Side-chain replacements in a nanobody designed against an Alteromonadales thioester dehydrase

Target thioester dehydrase: MTDLVKTEPEIMAVTAIEHGVRLILKVPEDLDYFQGHFPGAPILAGVVQLDWAMRLASEYLLKAPFHHIQLQVLKFQVVITPGMTLTLDFQHGQGNKFSFIYRSNKGVHASGRVVYER

Starting nanobody (VHH): EVQLVESGGGVVQPGRSLRLSCAASGFTYDYWSTHWVRQAPGKGLEWIGNINSGGSTNYNPSLKSLVTISRDDSTNTLYLQMNSLRAEDTAIYYCAREEIYKRGGNIPLSYEMYWGKGTLVTVSS

Predicted structure:
């Protein structure tokens, strides 16, 4: 059992992009999410990637609270490991929708589309 | 094929306890993690905690004193024990399972994530 104290990415930069926002994130080496996940192969859980996307979208894209109605086209592809620098792009869609994509020099790590309401 | 079936939800009175189950089948990978996640009306997803294939658990600090995640490997079933339930614990509770294929070495080569349909818990007097 672990107490989760270190749970947040480091936000290195926030940049406007066409129809959205780009965040540059650092994955801290010492996130508590890595304990036991997995010995010798620390990997950021997909549910944490999603949680970060939702919280950061609220703060940086929508600048307001929201709740999702539906998660569409959710994909997890390349694992995220400690110490990585990631680009997290949010783009507005039509209506109450946005997309998120995590990328690095290793390719696309995760992506999805969120249907929400305020 | 991997299937996740949550059960154990229902209407409970405040202050009571409830145990939810997540039955998994079609398990094929050496490394996995199963998470409990909930969504209350009008709110976003809230991560509750997880249990990993090696047996370690992690919990959302705001819920840690109220919940326990455990597993029964013989039945491939995970449990979420919730105590001292409050009205704000009313939510749809999901289990979500990620499986990581290890092809040798320490770096996984594939990453699959599955969600159950959810089970509704209503805390109401």
């Amino acid at each position: 059992m672990t107490d989760l104290v270190k749970t947040e990415p480091e936000i290195m930069a926030v940049t406007a992009i066409e129809h959205g926002v780009r965040l540059i994130l650092k994955v801290p080496e010492d996130l508590d999410y890595f304990q036991g996940h997995f010995p010798g192969a620390p990997i950021l859980a997909g549910v944490v990637q999603l949680d970060w996307a939702m919280r950061l979208a609220s703060e940086y894209l929508l600048k307001a609270p929201f709740h999702h109605i539906q998660l569409q086209v959710l994909k997890f592809q390349v694992v995220i490991t400690p110490g990585m620098t990631l680009t997290l792009d949010f783009q507005h869609g039509q209506g109450n929708k946005f997309s998120f994509i995590y990328r690095s020099n290793k390719g696309v790590h995760a992506s999805g589309r969120v249907v929400y309401e305020r | 094929e991997v299937q996740l079936v949550e059960s154990g939800g229902g209407v409970v009175q405040p202050g009571r306890s409830l145990r939810l189950s997540c039955a998994a089948s079609g398990f094929t990978y050496d490394y996995w993690s199963t998470h409990w996640v909930r969504q209350a009306p009008g709110k976003g997803l809230e991560w509750i905690g997880n249990i990993n294939s090696g047996g370690s658990t992690n919990y959302n600090p705001s819920l840690k004193s109220l919940v326990t995640i455990s597993r029964d490997d013989s039945t491939n079933t995970l449990y979420l024990q919730m105590n001292s339930l409050r009205a704000e614990d009313t939510a749809i509770y999901y289990c979500a399972r990620e499986e990581i294929y290890k092809r040798g070495g320490n770096i996984p080569l594939s990453y699959e994530m599955y969600w159950g349909k959810g089970t509704l818990v209503t805390v109401s007097s």

The site combines target loops around His37, Phe38, Ile43, Phe76 and Val79 with a helix bearing Gly46, Val47 and Leu50. The binder's CDR1 and CDR2 loops meet His37, Phe38 and Val47, CDR3 extends to Phe76 and Val79, and the framework covers Leu50, His68 and the target's N-terminus. Numbering is sequential along each chain and follows no antibody scheme. All structures and outcomes described here are computed predictions rather than measurements.

1. Ser53Thr, in CDR2, performs about as well in silico as the starting design, which remains the running best. Serine only grazes target Phe38, and threonine keeps no consistent contact, so the added methyl group appears to contribute nothing.

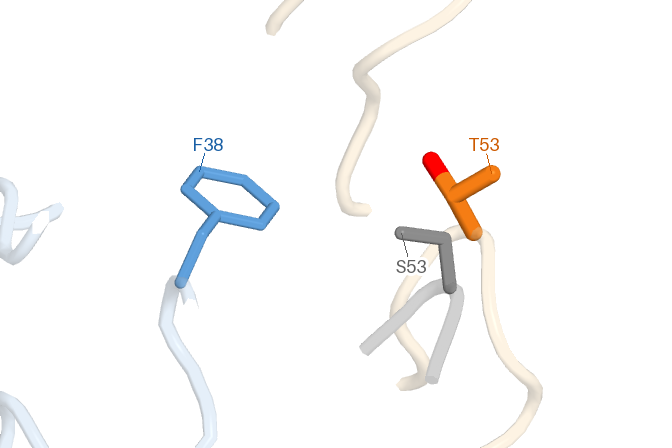
Ser53Thr beside target Phe38, with the old side chain in gray, the new one in orange and the target residue in blue. Here and below, any dashes link polar atoms that lie close in one sampled model; the text counts only contacts that most of the models share.

2. Pro108Met, in CDR3, leaves the computed standing essentially unchanged and is not kept. Proline rests against target Ile43 and Val79, whereas the flexible methionine finds no lasting partner. The proline's packing thus seems dispensable.

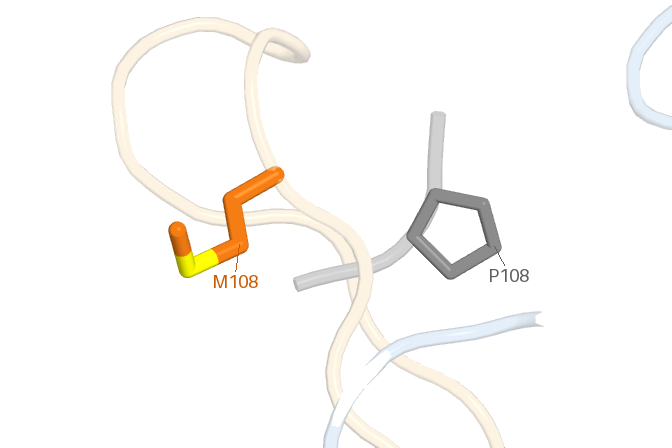
Pro108Met, with the earlier binder superimposed on the new pose and no target residue near enough to draw.

3. Tyr111Ile, in CDR3, ties with the running best in silico and is set aside. Isoleucine preserves packing on target Phe76 and Val79 but gives up tyrosine's contact with Gly46, including a backbone hydrogen bond. New hydrogen bonds to the target backbone may compensate: binder Arg103 reaches Phe76, while Ser110 and the Ile111 backbone reach Gln77.

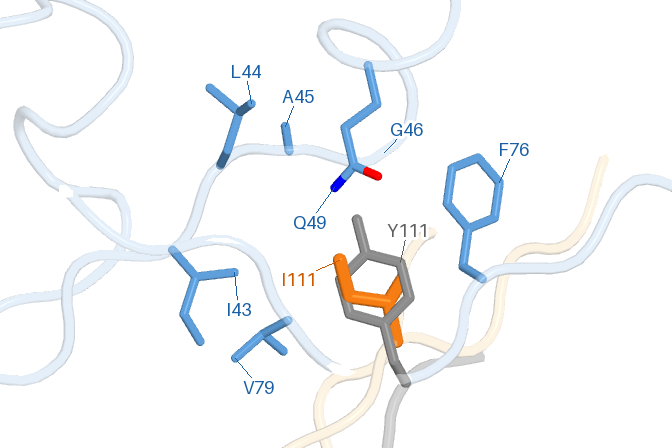
Tyr111Ile among target residues including Ile43, Gly46, Phe76 and Val79.

4. With Tyr59Asp, in CDR2, predicted performance is about the same, and tyrosine stays. Its ring lies against target Met1, while aspartate merely brushes Leu4, suggesting that this aromatic contact with the N-terminus matters little.

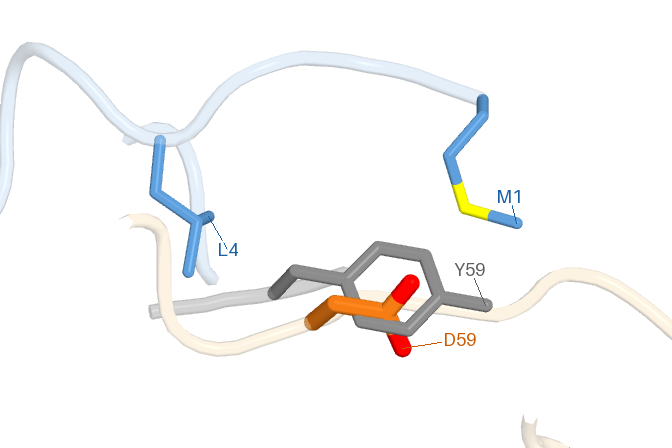
Tyr59Asp near target Met1 and Leu4.

5. Asn106Thr, in CDR3, is neutral in silico and is not adopted. Asparagine skims target Gly40 and Ala41, and threonine makes no persistent contact. Binder Tyr31 also leaves target Phe38, at no evident cost.

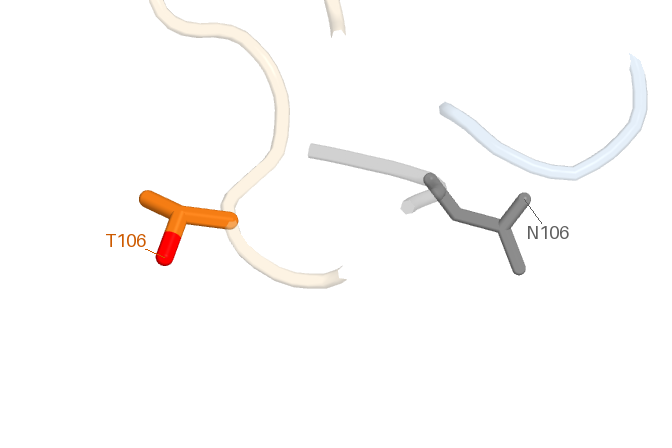
Asn106Thr, with the earlier binder overlaid on the new pose and no target residue within drawing range.

6. Pro108Ile outperforms the starting design in silico and becomes the running best. Isoleucine keeps the contact with target Val79 and exchanges Ile43 for Ala41. Binder Lys102 gains a hydrogen bond to the target Pro39 backbone, while binder Ile100 loses target Ile43. Since methionine brings no benefit, a compact, branched shape probably matters more than hydrophobicity alone.

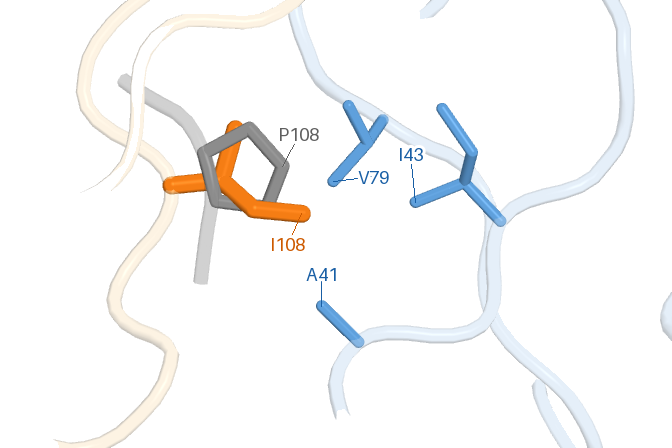
Pro108Ile with target Ala41, Ile43 and Val79.

7. Ile100Phe, in CDR3, underperforms the new running best in silico. The ring retains isoleucine's packing on target Phe38 and adds Ile43, but binder Asn52 leaves target His37 and binder Lys102 loses its bond to target Pro39. The extra bulk may displace neighboring contacts.

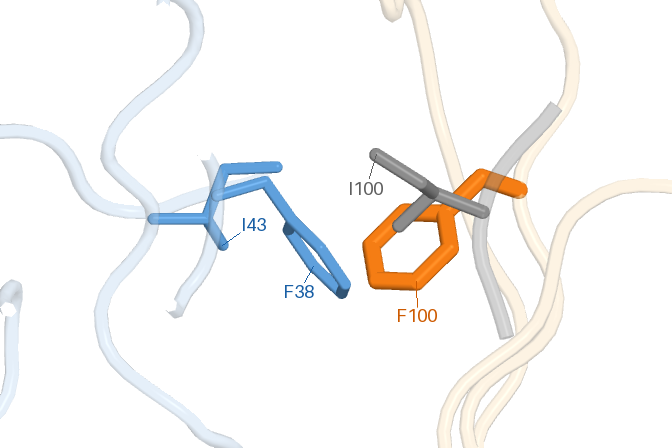
Ile100Phe beside target Phe38 and Ile43.

8. Ile100Ala also underperforms in silico. Alanine fails to hold target Phe38, and binder Lys102 and Asn106 lose their hydrogen bonds to target Pro39 and Gly40. New packing of binder Ile107 on target Ala41 and binder Leu109 on target Ile43 does not make up the difference. Together with the phenylalanine result, this suggests that the retained isoleucine is a suitable intermediate size.

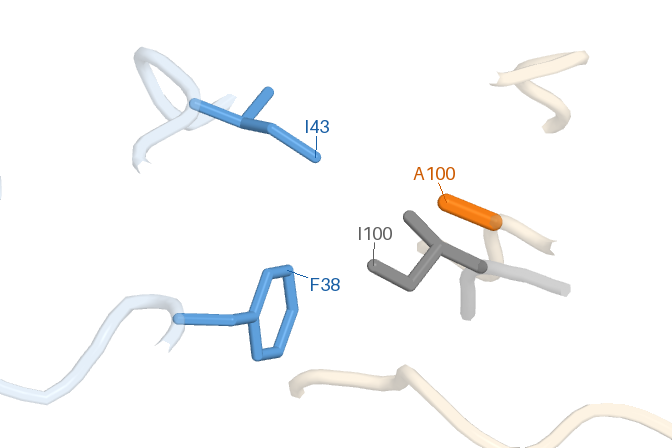
Ile100Ala beside target Phe38 and Ile43.

9. His35Ala, in CDR1, underperforms by a wide margin in silico. Histidine sits against target Val47, whereas the alanine variant cannot be placed reliably on the target. Removing the ring may leave a cavity, although no dependable new contacts are available to confirm this.

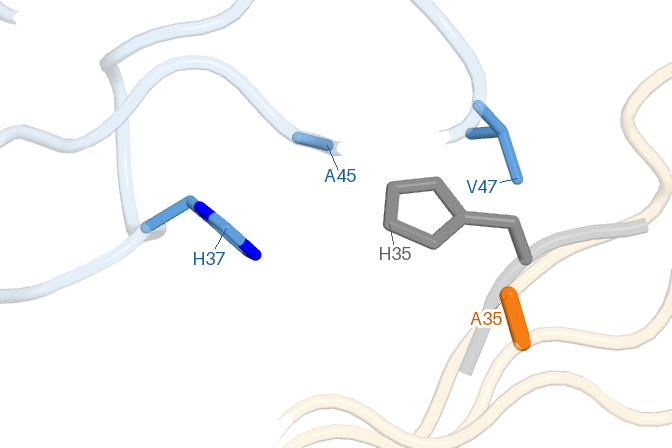
His35Ala with target His37, Ala45 and Val47.

10. Tyr111Leu falls far below the running best in silico. Here tyrosine packs against target Ile43, Phe76 and Val79 and hydrogen-bonds to the Gly46 backbone; leucine yields no trustworthy complex. Loss of the ring and hydroxyl is an incomplete explanation, because isoleucine is tolerated in variant 3. Either the different branching or the intervening replacement at binder position 108 could be responsible.

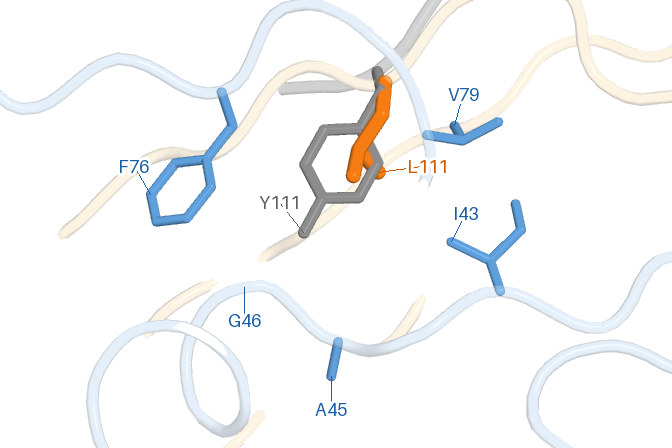
Tyr111Leu among target Ile43, Ala45, Gly46, Phe76 and Val79.

11. Glu98Gln, in CDR3, strongly underperforms in silico. Glutamate hydrogen-bonds to target His37 and the Gly46 backbone and lies against Ala45, while the binding mode with glutamine is uncertain. The side chains are nearly equal in size, which points to a need for the carboxylate's charge or its paired acceptor oxygens.

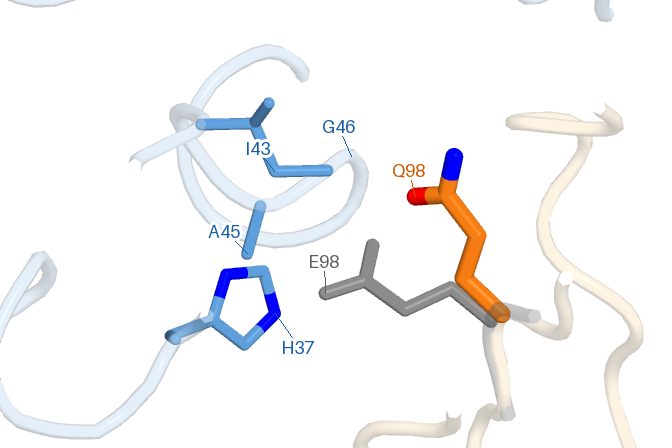
Glu98Gln superimposed on the earlier design's pose, with target His37, Ile43, Ala45 and Gly46.

12. Ser33Lys, in CDR1, produces a large computed decline. Lysine keeps serine's contact with target Phe38 and also reaches His37. However, binder Asn52 loses target His37 and its bond to the Gly36 backbone. In the framework, Trp47 leaves target Tyr33 and Trp115 gains target Leu71. A long, charged side chain plausibly crowds this loop and shifts the binder.

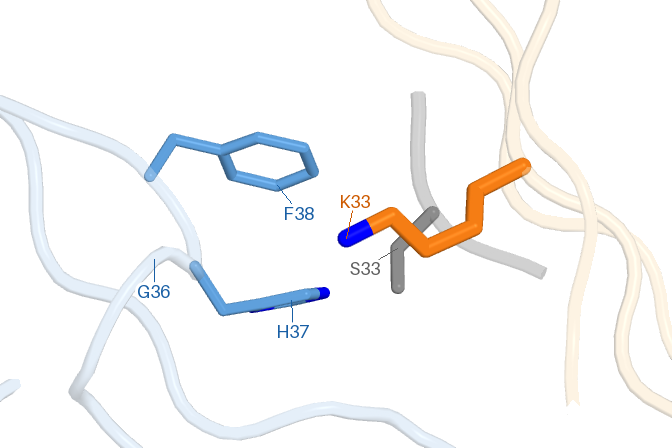
Ser33Lys next to target Gly36, His37 and Phe38.

13. His35Met underperforms in silico, though less severely than alanine at this position. Methionine still touches target Val47, but binder Val37 no longer does, and binder Glu98 loses its hydrogen bond to target His37. The binder's Leu45 backbone gains a bond to target His68. Methionine may fill histidine's space without supporting the nearby polar network.

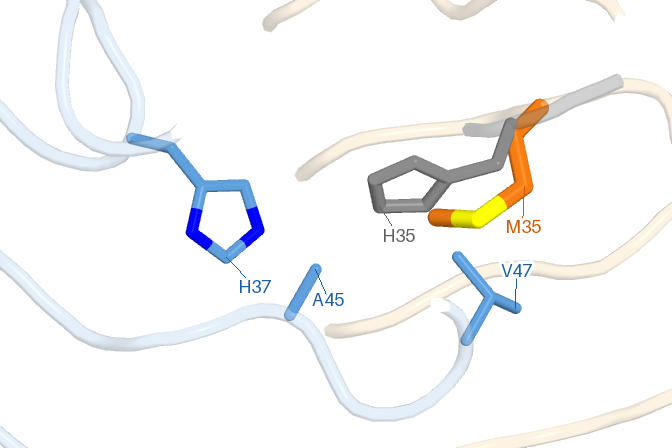
His35Met with target His37, Ala45 and Val47.

14. The Ser33Val variant underperforms the running best in silico. Valine, like serine, contacts target Phe38, but binder Trp47, Asn52 and Ile108 lose target Tyr33, His37 and Val79, respectively, while binder Pro61 gains target Asp3. With lysine also disfavored, the position appears to have little room beyond serine.

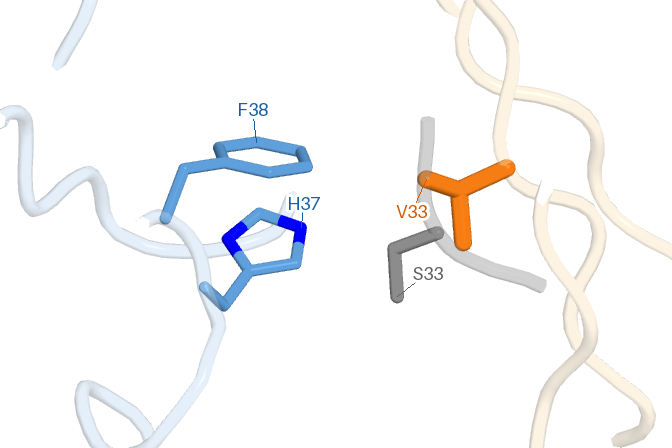
Ser33Val next to target His37 and Phe38.

15. Asn106Tyr underperforms in silico. In the running best, asparagine nestles against target Gly40 and hydrogen-bonds to its backbone, whereas tyrosine scarcely reaches it. Binder Ile108 loses target Ala41, and target Ile43 passes from binder Tyr111 to Ile100. Threonine may be tolerated in variant 5 because it is smaller, or because the starting design has no such bond to lose.

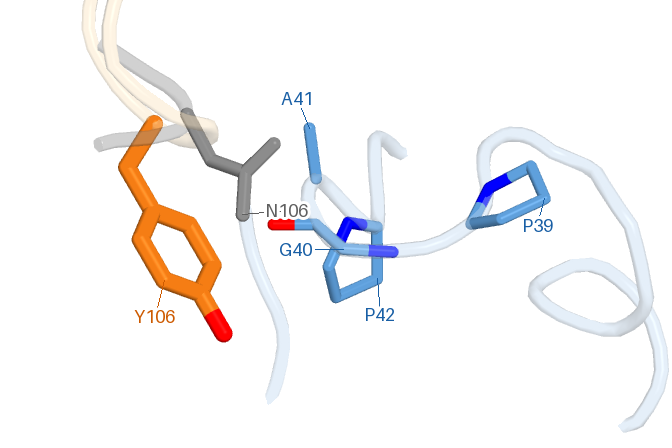
Asn106Tyr along target Pro39, Gly40, Ala41 and Pro42.

16. Ser53Tyr outperforms the running best in silico and is carried forward with Pro108Ile. Where serine hardly meets target Phe38, tyrosine packs against both Phe38 and Pro39. Binder His35 gains a hydrogen bond to target His37, although the binder's Trp47 and Asn52 lose packing on target Tyr33 and His37, and its Lys102 loses the bond to Pro39. A broad aromatic face probably covers surface that threonine cannot reach.

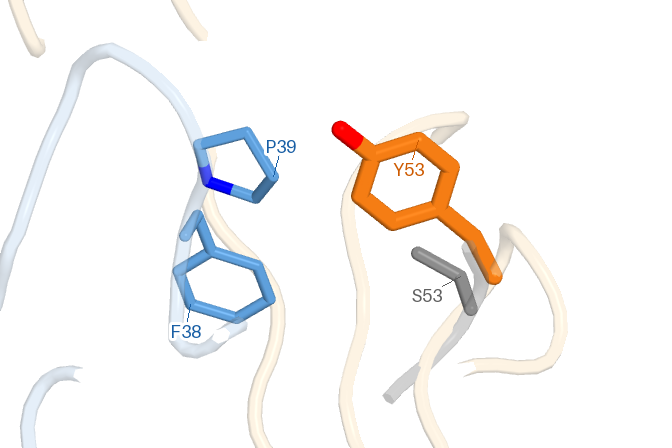
Ser53Tyr beside target Phe38 and Pro39.

17. Lys102Ser, in CDR3, greatly underperforms the updated running best in silico. Lysine lies against target Ala41, and serine has no stable contact. Lysine's length or charge may help position the loop, but this small contact change does not explain so large an effect.

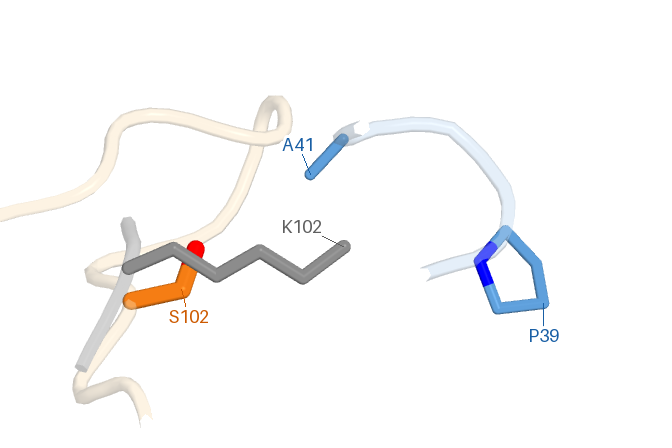
Lys102Ser near target Pro39 and Ala41.

The best design overall is variant 16, carrying Ser53Tyr and Pro108Ile. It far outperforms the starting design in silico, and its interface is predicted with moderate confidence.

Final nanobody: EVQLVESGGGVVQPGRSLRLSCAASGFTYDYWSTHWVRQAPGKGLEWIGNINYGGSTNYNPSLKSLVTISRDDSTNTLYLQMNSLRAEDTAIYYCAREEIYKRGGNIILSYEMYWGKGTLVTVSS

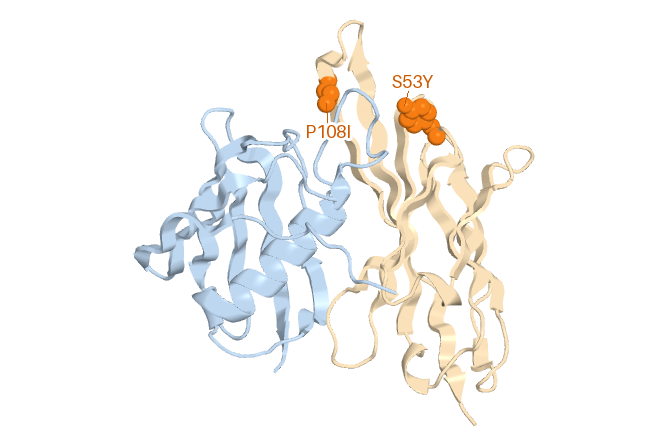
The final complex, with the target in pale blue, the binder in pale orange and the Ser53Tyr and Pro108Ile side chains as orange spheres.

The predictions favor a binder with a polar center surrounded by closely fitted packing. At the center, binder Glu98 offers a carboxylate to target His37 and the Gly46 backbone, while binder His35 spans target His37 and Val47. Around target Phe38 and Pro39, the preferred binder residues are an aromatic Tyr53, a medium-sized Ile100 and a small Ser33. Along target Gly40, Ala41 and Val79, they are a long Lys102, a hydrogen-bonding Asn106 and a branched Ile108, with binder Tyr111 covering target Ile43, Phe76 and Val79. Framework contacts with target Leu50 and His68 persist but are not probed by these replacements. The predictions disfavor enlarging binder position 33, making 100 much larger or smaller, neutralizing 98, shortening 102, replacing His35 with alanine or methionine, and placing tyrosine at 106 or leucine at 111.